# Reshaping an antibody against an ATPase domain from Isoptericola

An arginine on a helix, with leucine and alanine close by, is the most distinctive residue of this site on the ATP-binding region ATPase domain protein from Isoptericola. Its side chain offers a binder both a positive charge and a broad surface to lie against. Every structure here, and every gain, loss or tie, was computed rather than measured.

Target sequence: MTLLEAAPPAELTEVEAWTVCGVDDVAHVRARLEDALAAAPGGRVLDAKARDRIILVASELATNAVRHGSQPVTLRLLGHGSTFVVDVVDHRPDAPPVVGTAGAGTGGFGLILAARAAKGLGWFRAQGAKHVWAQFA

Starting antibody Fv, numbered sequentially along each chain: VH: QVQLQESGPGLVKPSETLSLTCAVSGYSISSDDSWGWIRQPPGKGLEWIGSINDSEVTYYNPSLKSRVTISVDTSKNQFSLKLSSVTAADTAVYYCAGIDDDILEFLNWGQGTLVTVSS VL: QSVLTQPPSVSAAPGQKVTISCSGSSSNIRYGFVSWYQQLPGTAPKLLIYDDDERLSGIPDRFSGSKSGTSATLGITGLQTGDEADYYCGTSDGSANVVFGGGTKLEIK

Structure prediction before any mutation:
């Protein structure tokens, strides 16, 4: 599977961002992402299923960036109204995202899960970094 | 409308390769379609064997992975399953199924074909 | 053997309701996509519920799905004798990592 090379919608603003130093950090970042979604104005419109899907996709993209990209890796939550984008930044811009698979409990349905759960999915290069992003609502 | 039908030998000897074909009618298949194989030993539950997605990437049940090959032949409007080195434990009803593009679950199923592995 | 646990059987009279549970883990139930299939005797499975709680078009609204934590539930109200079947939960990410529960036989008195 090859993702669309495009930037996410321009009207979104960064709600919060977190550094992901390794696969062990992904679980900690899930809790922080959940809190950020609950605090964001549009996040209260999301039901639990929608929030869990955003968290899961963020976890998969972050795990992929840690495993296949280059540090530093940053998970960003962007928002406007009820629209959210998860944007995962790594520093290997010359390697387009690839479909990964992983077993239970290791973070991994990969890009298949992202494509199923998200309204939009893409990637782009900026300022020496690679962004892989998923849009919700 | 869309119909799937499994075909292949009903009896396979141990150590040989089980080979099944699923013929699709009422729909012209392409590499953008997704398909799967599921089996059910007599009197037991469902077991996913593997799938092939809209980019022809295959995914296999880890317990079967080294023995499974799934492929699509669009010119024949068919997809197929090969399971190598079979044993009596591979005796089951084998189902082919289509994965719906929007639902992403097994929506259209064949009627199933019993394959017995016996000497 | 199955990572998704279902009761082996449930029973009820016509007109009553039942629930069928499916217990799993965070990786398959909470964060996965839950589906439910009906298998009438001698037939192929039939999809009822997908995406945890969405009824497939044509499925009566007396069938419902829900998910809480690491457990999923199929609810059937207004039971009819034609509902006697085996019911399977499944988890997937579309075309990969598919796991089925062991199945639950629904018996109608």
């Amino acid at each position: 599977m090859t993702l669309l090379e495009a930037a996410p919608p321009a009207e979104l603003t960064e709600v919060e961002a977190w550094t992901v130093c390794g696969v062990d950090d992904v679980a900690h970042v899930r809790a922080r992402l959940e809190d950020a979604l609950a605090a964001a104005p549009g996040g209260r419109v999301l039901d639990a299923k929608a929030r869990d899907r955003i968290i899961l996709v963020a976890s998969e993209l972050a795990t992929n960036a840690v495993r296949h990209g280059s540090q530093p890796v940053t998970l960003r939550l962007l928002g406007h109204g009820s629209t959210f984008v998860v944007d995962v930044v790594d520093h290997r811009p010359d390697a387009p995202p690839v479909v990964g698979t992983a077993g239970a409990g290791t973070g991994g349905f990969g890009l298949i899960l992202a494509a199923r759960a998200a309204k939009g999915l893409g990637w782009f290069r900026a300022q020496g970094a690679k962004h892989v992003w998923a849009q919700f609502a | 409308q869309v119909q799937l039908q499994e075909s292949g030998p009903g009896l396979v000897k141990p150590s040989e390769t089980l080979s099944l074909t699923c013929a699709v009618s009422g729909y012209s298949i392409s590499s953008d379609d997704s398909w799967g194989w599921i089996r059910q030993p007599p009197g037991k539950g469902l077991e996913w064997i593997g799938s092939i997605n809209d980019s022809e990437v295959t995914y296999y049940n880890p317990s079967l992975k080294s023995r499974v090959t799934i492929s699509v032949d669009t010119s024949k409007n068919q997809f197929s399953l090969k399971l190598s080195s079979v044993t009596a434990a591979d005796t089951a009803v084998y189902y082919c199924a289509g994965i719906d593009d929007d639902i992403l679950e097994f929506l259209n199923w064949g009627q199933g074909t019993l394959v017995t592995v016996s000497s | 053997q199955s990572v998704l646990t279902q009761p082996p059987s449930v029973s009820a009279a016509p007109g009553q309701k039942v629930t069928i549970s499916c217990s799993g883990s965070s990786s398959n139930i909470r964060y996965g996509f839950v589906s439910w299939y009906q298998q009438l005797p001698g037939t192929a499975p039939k999809l009822l519920i997908y995406d945890d709680d969405e009824r497939l078009s044509g499925i009566p609204d007396r069938f419902s799905g829900s998910k809480s934590g690491t457990s999923a539930t199929l609810g059937i109200t207004g039971l009819q004798t034609g509902d006697e079947a085996d019911y399977y939960c499944g988890t997937s990410d579309g075309s990969a990592n598919v796991v089925f529960g062991g199945g639950t036989k629904l018996e109608i008195k």

At the outset, that arginine, the target's Arg116, met heavy-chain Leu104 and Glu105 and light-chain Phe33 and Ser92. Aspartates in light-chain CDR-L2 faced the target's Lys49 and Arg53. Each variant was made from the template, the best design so far, and compared with it.

## 1. Light-chain Arg30

Isoleucine in place of light-chain Arg30 ranked lower, and the starting design remained the template. The arginine, in CDR-L1, had formed a salt bridge with the target's Asp52. The variant could not be placed reliably, probably because a short hydrocarbon cannot replace that charge pairing.

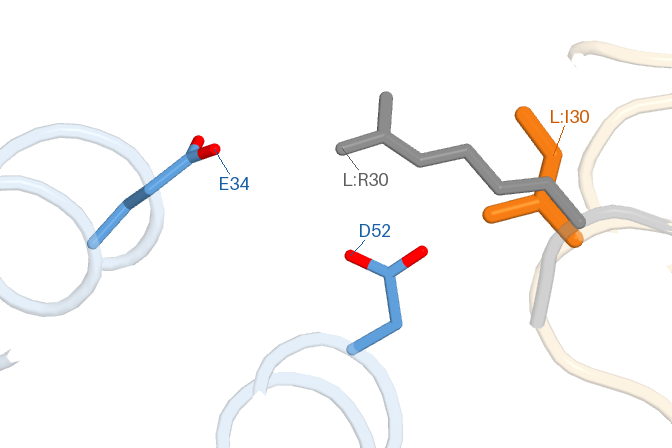
Isoleucine (new, orange) in place of light-chain Arg30 (old, gray), overlaid on the earlier pose with the target's Glu34 and Asp52 (blue). In every panel, a dashed line is a polar contact in that particular model; the discussion ignores those that don't recur across predictions.

## 2. Heavy-chain Leu104 and light-chain Arg30

With glutamine in place of heavy-chain Leu104 and asparagine in place of light-chain Arg30, the design scored below the template and was dropped. Its position on the target was uncertain. The leucine had rested against the target's Arg116, but losing the positive partner for the target's Asp52 may have been enough.

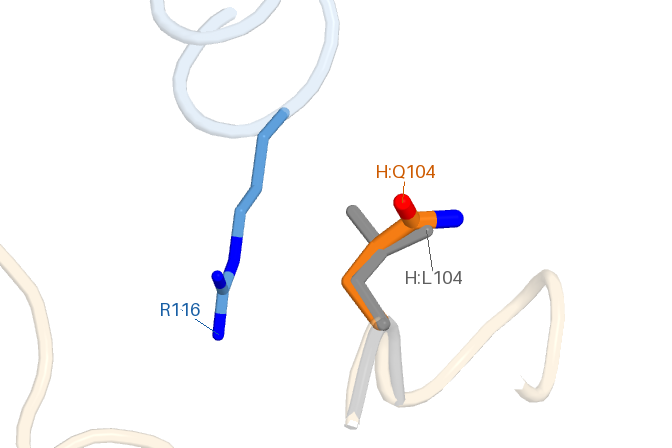
Glutamine in place of heavy-chain Leu104, overlaid on the earlier pose beside the target's Arg116.

## 3. Heavy-chain Leu104

Lysine in place of heavy-chain Leu104 improved the modelled interface and gave a new template. This CDR-H3 residue still lay against the target's Arg116 and added a backbone hydrogen bond to it. Lysine's long, flexible carbon stem may preserve the packing while holding its charge away from the arginine's.

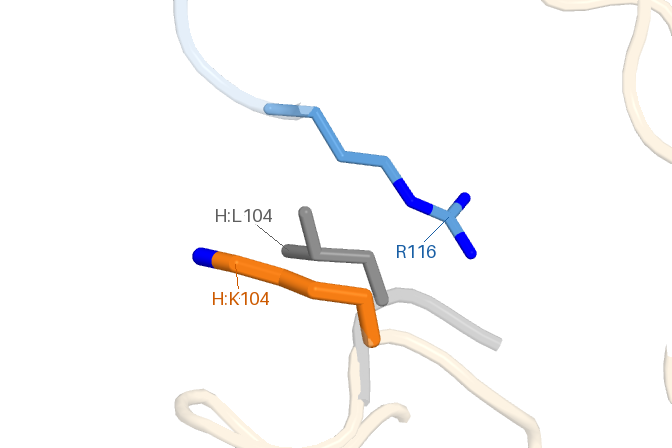
Lysine in place of heavy-chain Leu104, with the target's Arg116.

## 4. Light-chain Phe33, Asp53 and Ser95

Histidine in place of light-chain Phe33, leucine in place of Asp53 and asparagine in place of Ser95 made the design far less likely to bind, by the model. No dependable pose emerged, and the template stood. The phenylalanine had covered the target's Arg53, Arg116 and Ala117, the aspartate had paired with its Lys49, and the serine had grazed its Ala104. Either of the first two losses could have been costly.

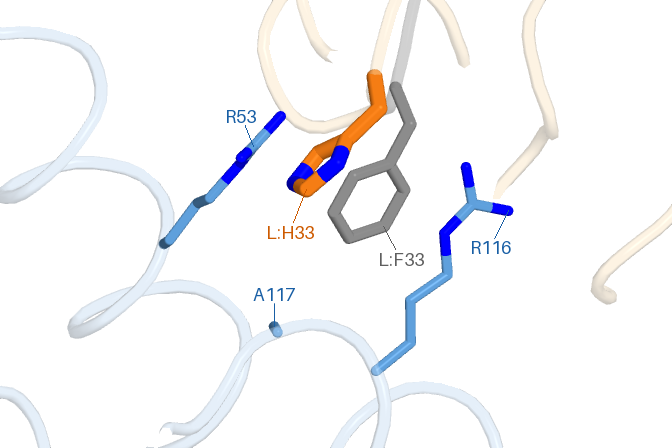
Histidine in place of light-chain Phe33, overlaid on the earlier pose with the target's Arg53, Arg116 and Ala117.

## 5. Light-chain Gly94

Asparagine in place of light-chain Gly94 ranked higher and was carried forward. The glycine, in CDR-L3, had brushed the target's Phe109 and Leu113, whereas asparagine brushed only Phe109. These contacts did not explain the gain.

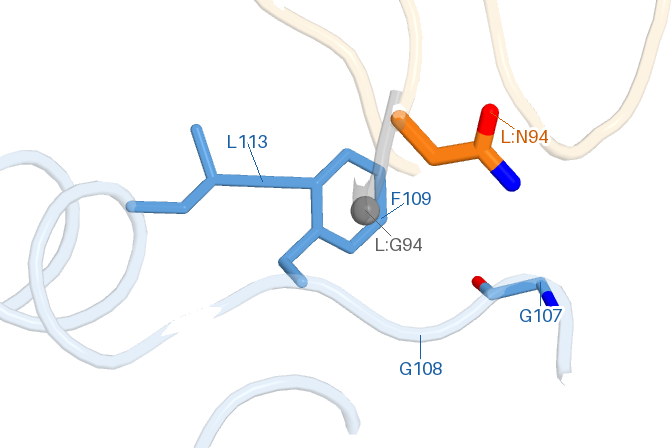
Asparagine in place of light-chain Gly94, near the target's Gly107, Gly108, Phe109 and Leu113.

## 6. Light-chain Ala96

Glycine in place of light-chain Ala96 scored about level with the template and was not adopted. Alanine had made no lasting contact, and glycine only skimmed the target's Phe109, so the methyl group seemed dispensable.

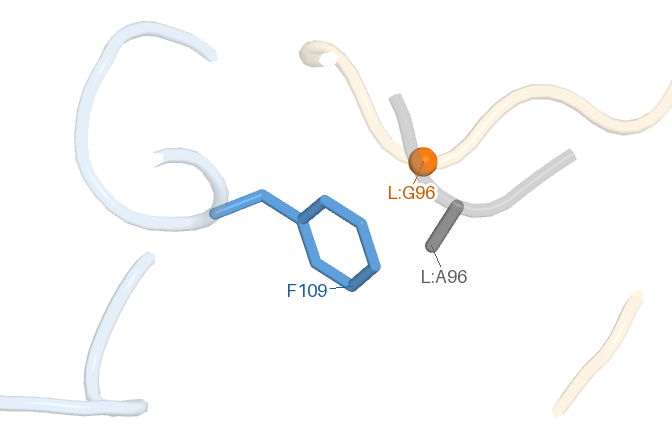
Glycine in place of light-chain Ala96, near the target's Phe109.

## 7. Heavy-chain Lys104 and light-chain Asn28

Phenylalanine in place of heavy-chain Lys104, together with leucine in place of light-chain Asn28, was predicted to strengthen binding. Both entered the template. Like lysine, phenylalanine lay against the target's Arg116, and an aromatic ring suits an arginine's flat, charged end. Neither residue at light-chain 28 touched the target steadily, although an indirect contribution could not be excluded.

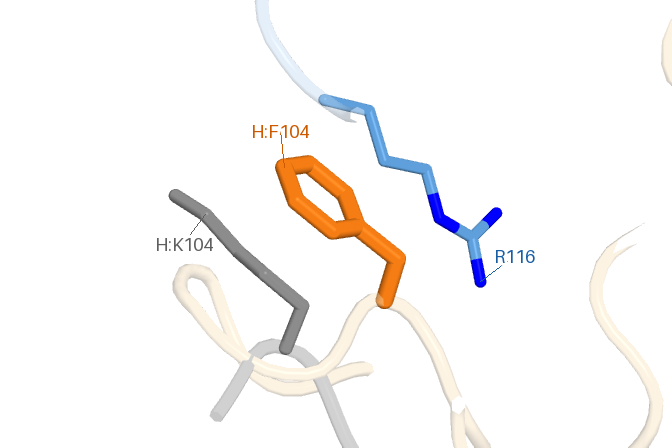
Phenylalanine in place of heavy-chain Lys104, with the target's Arg116.

## 8. Heavy-chain Ser34 and Phe104, light-chain Arg30

Aspartate in place of heavy-chain Ser34, lysine in place of heavy-chain Phe104 and glutamate in place of light-chain Arg30 ranked lower and were discarded. The arginine had bridged to the target's Glu34 and Asp52; glutamate, presumably repelled, made no stable contact. Lysine traded packing on the target's Arg116 for a backbone hydrogen bond, and heavy-chain 34 stayed out of the interface.

The antibody also shifted. Light-chain Glu54 gained a salt bridge to the target's Lys49, but light-chain Tyr31, Gly32 and Ala96 lost their contacts with the target's Asp52, Arg53 and Phe109, respectively.

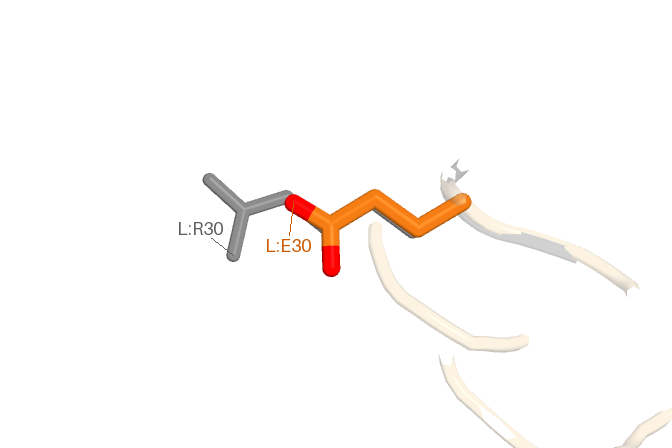
Glutamate in place of light-chain Arg30, with the old binder overlaid on the new pose and no target residue near enough to draw.

## 9. Light-chain Phe33

Glutamine in place of light-chain Phe33 scored far below the template, which was retained. The ring had nestled among the target's Arg53, Leu56, Arg116 and Ala117, and without it the model found no convincing pose. A flexible polar amide is probably a poor fit for this surface of hydrocarbon and arginine stems.

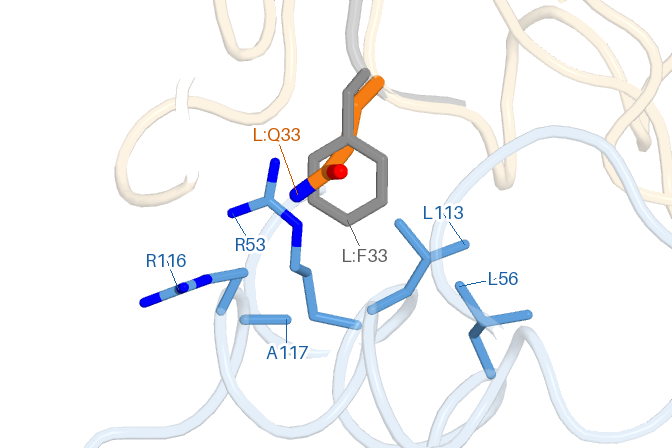
Glutamine in place of light-chain Phe33, with the target's Arg53, Leu56, Leu113, Arg116 and Ala117.

## 10. Light-chain Tyr31, Asp52 and Asn94

With aspartate in place of light-chain Tyr31, glutamate in place of Asp52 and aspartate in place of Asn94, the modelled interface deteriorated. None was kept. The tyrosine had spread over the target's Arg30, Asp52, Ile55 and Leu56; aspartate offered only a salt bridge to the target's Arg30. Light-chain Glu52 kept the bridge to the target's Arg53 and turned packing on its Lys49 into another, while light-chain 94 still grazed its Phe109.

Nearby, light-chain Asp51 exchanged its bridges to the target's Lys49 and Arg53 for one to Arg116. Light-chain Arg30 lost the target's Asp52 and approached the like charge of the target's Arg30. The new pairings apparently did not repay these losses.

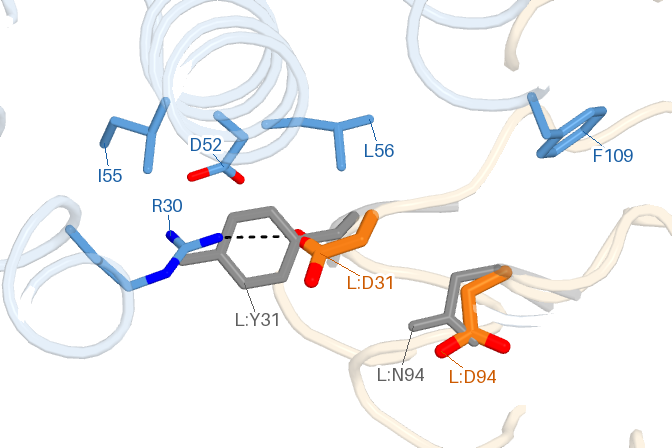
Aspartates in place of light-chain Tyr31 and Asn94, with the target's Arg30, Asp52, Ile55, Leu56 and Phe109.

## 11. Heavy-chain Tyr59 and light-chain Asp51

Threonine in place of heavy-chain Tyr59 and lysine in place of light-chain Asp51 were predicted to weaken binding greatly, and were rejected. No trustworthy pose remained. The tyrosine had only brushed the target's Thr101, whereas the aspartate had bridged to its Lys49 and Arg53 and made a backbone hydrogen bond with Lys49. Reversing that charge was the likelier cause.

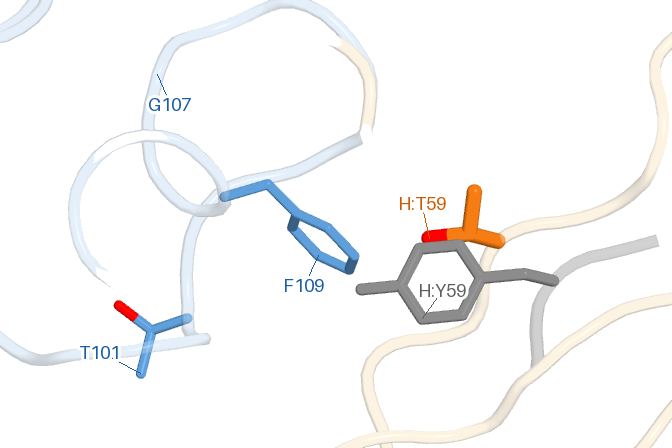
Threonine in place of heavy-chain Tyr59, with the target's Thr101, Gly107 and Phe109.

## 12. Heavy-chain Phe104 and light-chain Phe33

Glutamate in place of heavy-chain Phe104 and glutamine in place of light-chain Phe33 ranked far lower, leaving the template unchanged. Both rings had lain against the target's Arg116, and the variant found no secure placement. The glutamine swap had been very damaging alone, so the glutamate could not be judged.

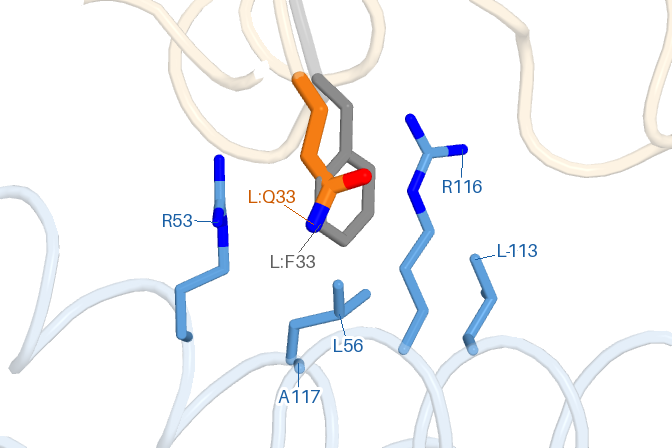
Glutamine in place of light-chain Phe33, overlaid on the earlier pose with the target's Arg53, Leu56, Leu113, Arg116 and Ala117.

## 13. Heavy-chain Phe104 and light-chain Tyr31

Tryptophan in place of heavy-chain Phe104 and methionine in place of light-chain Tyr31 left the ranking essentially unchanged, and neither was adopted. Tryptophan kept the packing on the target's Arg116, added a backbone hydrogen bond to it and reached Ile112. Methionine retained only the target's Asp52 from the tyrosine's broad footprint. A gain and a loss may have cancelled.

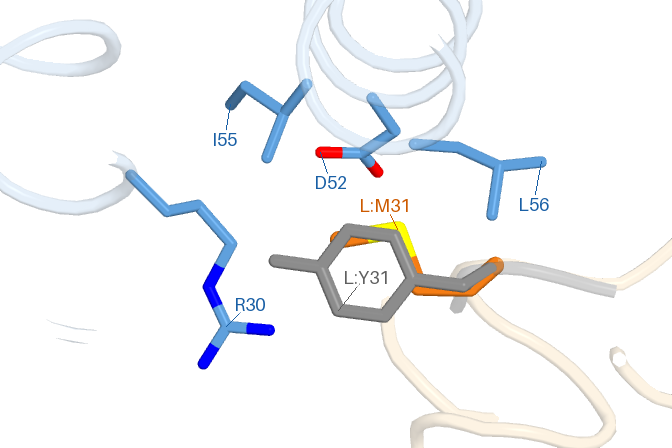
Methionine in place of light-chain Tyr31, with the target's Arg30, Asp52, Ile55 and Leu56.

## 14. Light-chain Leu28 and Gly32

Aspartate in place of light-chain Leu28 and asparagine in place of Gly32 scored far below the template and were set aside. The pose was unresolved. Leucine had no regular target contact, but the glycine's backbone had hydrogen-bonded to the target's Arg53. A side chain there might crowd that approach, though either swap could have distorted CDR-L1.

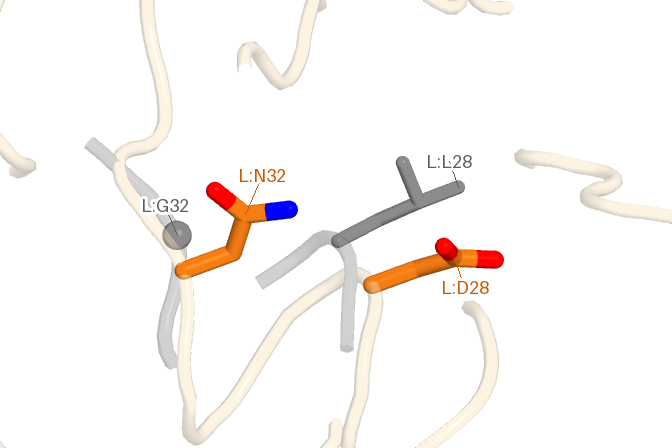
Asparagine in place of light-chain Gly32 and aspartate in place of Leu28, with no target residue near enough to draw.

## 15. Heavy-chain Ser55, light-chain Ser95 and Ala96

With asparagine in place of heavy-chain Ser55, aspartate in place of light-chain Ser95 and glycine in place of light-chain Ala96, the modelled interface improved. This became the template. Neither serine had held a steady contact; asparagine now grazed the target's Met1, and aspartate its Ala104, Gly105 and Phe109. Glycine touched Phe109 more lightly than alanine had in the outgoing template, while heavy-chain Tyr59 settled against that ring. The loops may have fitted together better, but no single swap could be credited.

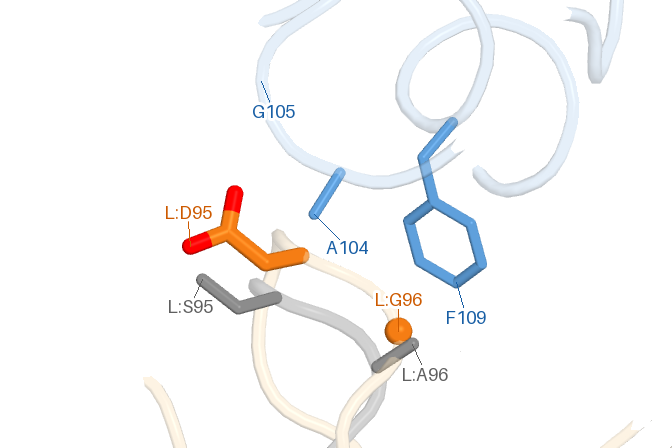
Aspartate in place of light-chain Ser95 and glycine in place of Ala96, with the target's Ala104, Gly105 and Phe109.

## 16. Light-chain Phe33, Asp93 and Gly96

Tyrosine in place of light-chain Phe33, proline in place of Asp93 and methionine in place of Gly96 left the design much less likely to bind, by the model. It had no credible pose and was dropped. The phenylalanine had sat among the target's Arg53, Leu56, Leu113, Arg116 and Ala117, while the other two residues skimmed its Phe109. The added hydroxyl may not have fitted, or proline and methionine may have disturbed CDR-L3.

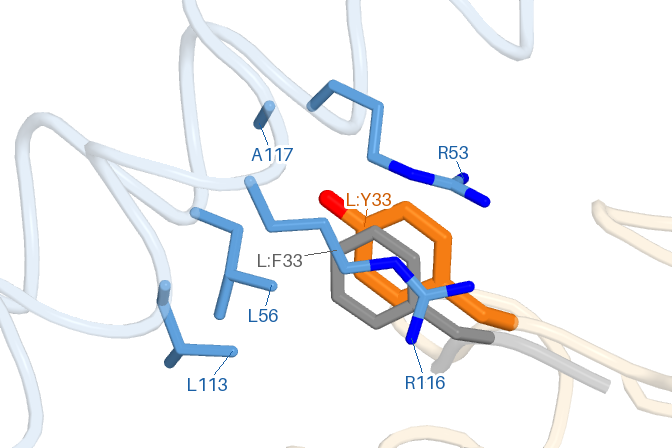
Tyrosine in place of light-chain Phe33, with the target's Arg53, Leu56, Leu113, Arg116 and Ala117.

## The resulting design

Variant 15 was the best overall, ranking far higher than the start with a confidently predicted interface. It carried heavy-chain Asn55 and Phe104, and light-chain Leu28, Asn94, Asp95 and Gly96.

Final sequence: VH: QVQLQESGPGLVKPSETLSLTCAVSGYSISSDDSWGWIRQPPGKGLEWIGSINDNEVTYYNPSLKSRVTISVDTSKNQFSLKLSSVTAADTAVYYCAGIDDDIFEFLNWGQGTLVTVSS VL: QSVLTQPPSVSAAPGQKVTISCSGSSSLIRYGFVSWYQQLPGTAPKLLIYDDDERLSGIPDRFSGSKSGTSATLGITGLQTGDEADYYCGTSDNDGNVVFGGGTKLEIK

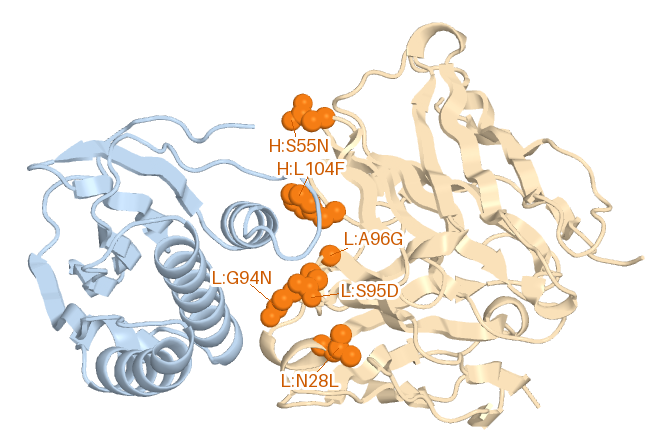
The final complex, with the target pale blue, the binder pale orange and side chains that differ from the start as orange spheres.

## What this target wants

The predictions favored a central phenylalanine at light-chain 33, against the target's Arg53, Leu56, Leu113, Arg116 and Ala117. Beside it they favored a broad side chain such as tyrosine at light-chain 31, and glycine at 32. The target's Arg116 was suited by a ring or long carbon stem at heavy-chain 104, with heavy-chain Glu105 supplying the opposite charge.

Around this core, the preferred design set light-chain Arg30 against the target's Glu34 and Asp52, and aspartates at light-chain 51 to 53 against its Lys49 and Arg53. Heavy-chain Val57 and Tyr59 covered the target's glycine-rich loop and Phe109, with small or polar residues at light-chain 94 to 96 nearby.

The predictions argued against making light-chain 33 more polar, removing the positive charge at light-chain 30, reversing the charge at light-chain 51, or trading broad packing for extra salt bridges. Only glutamine at 33 and isoleucine at 30 were tested alone, so the other cautions are less certain.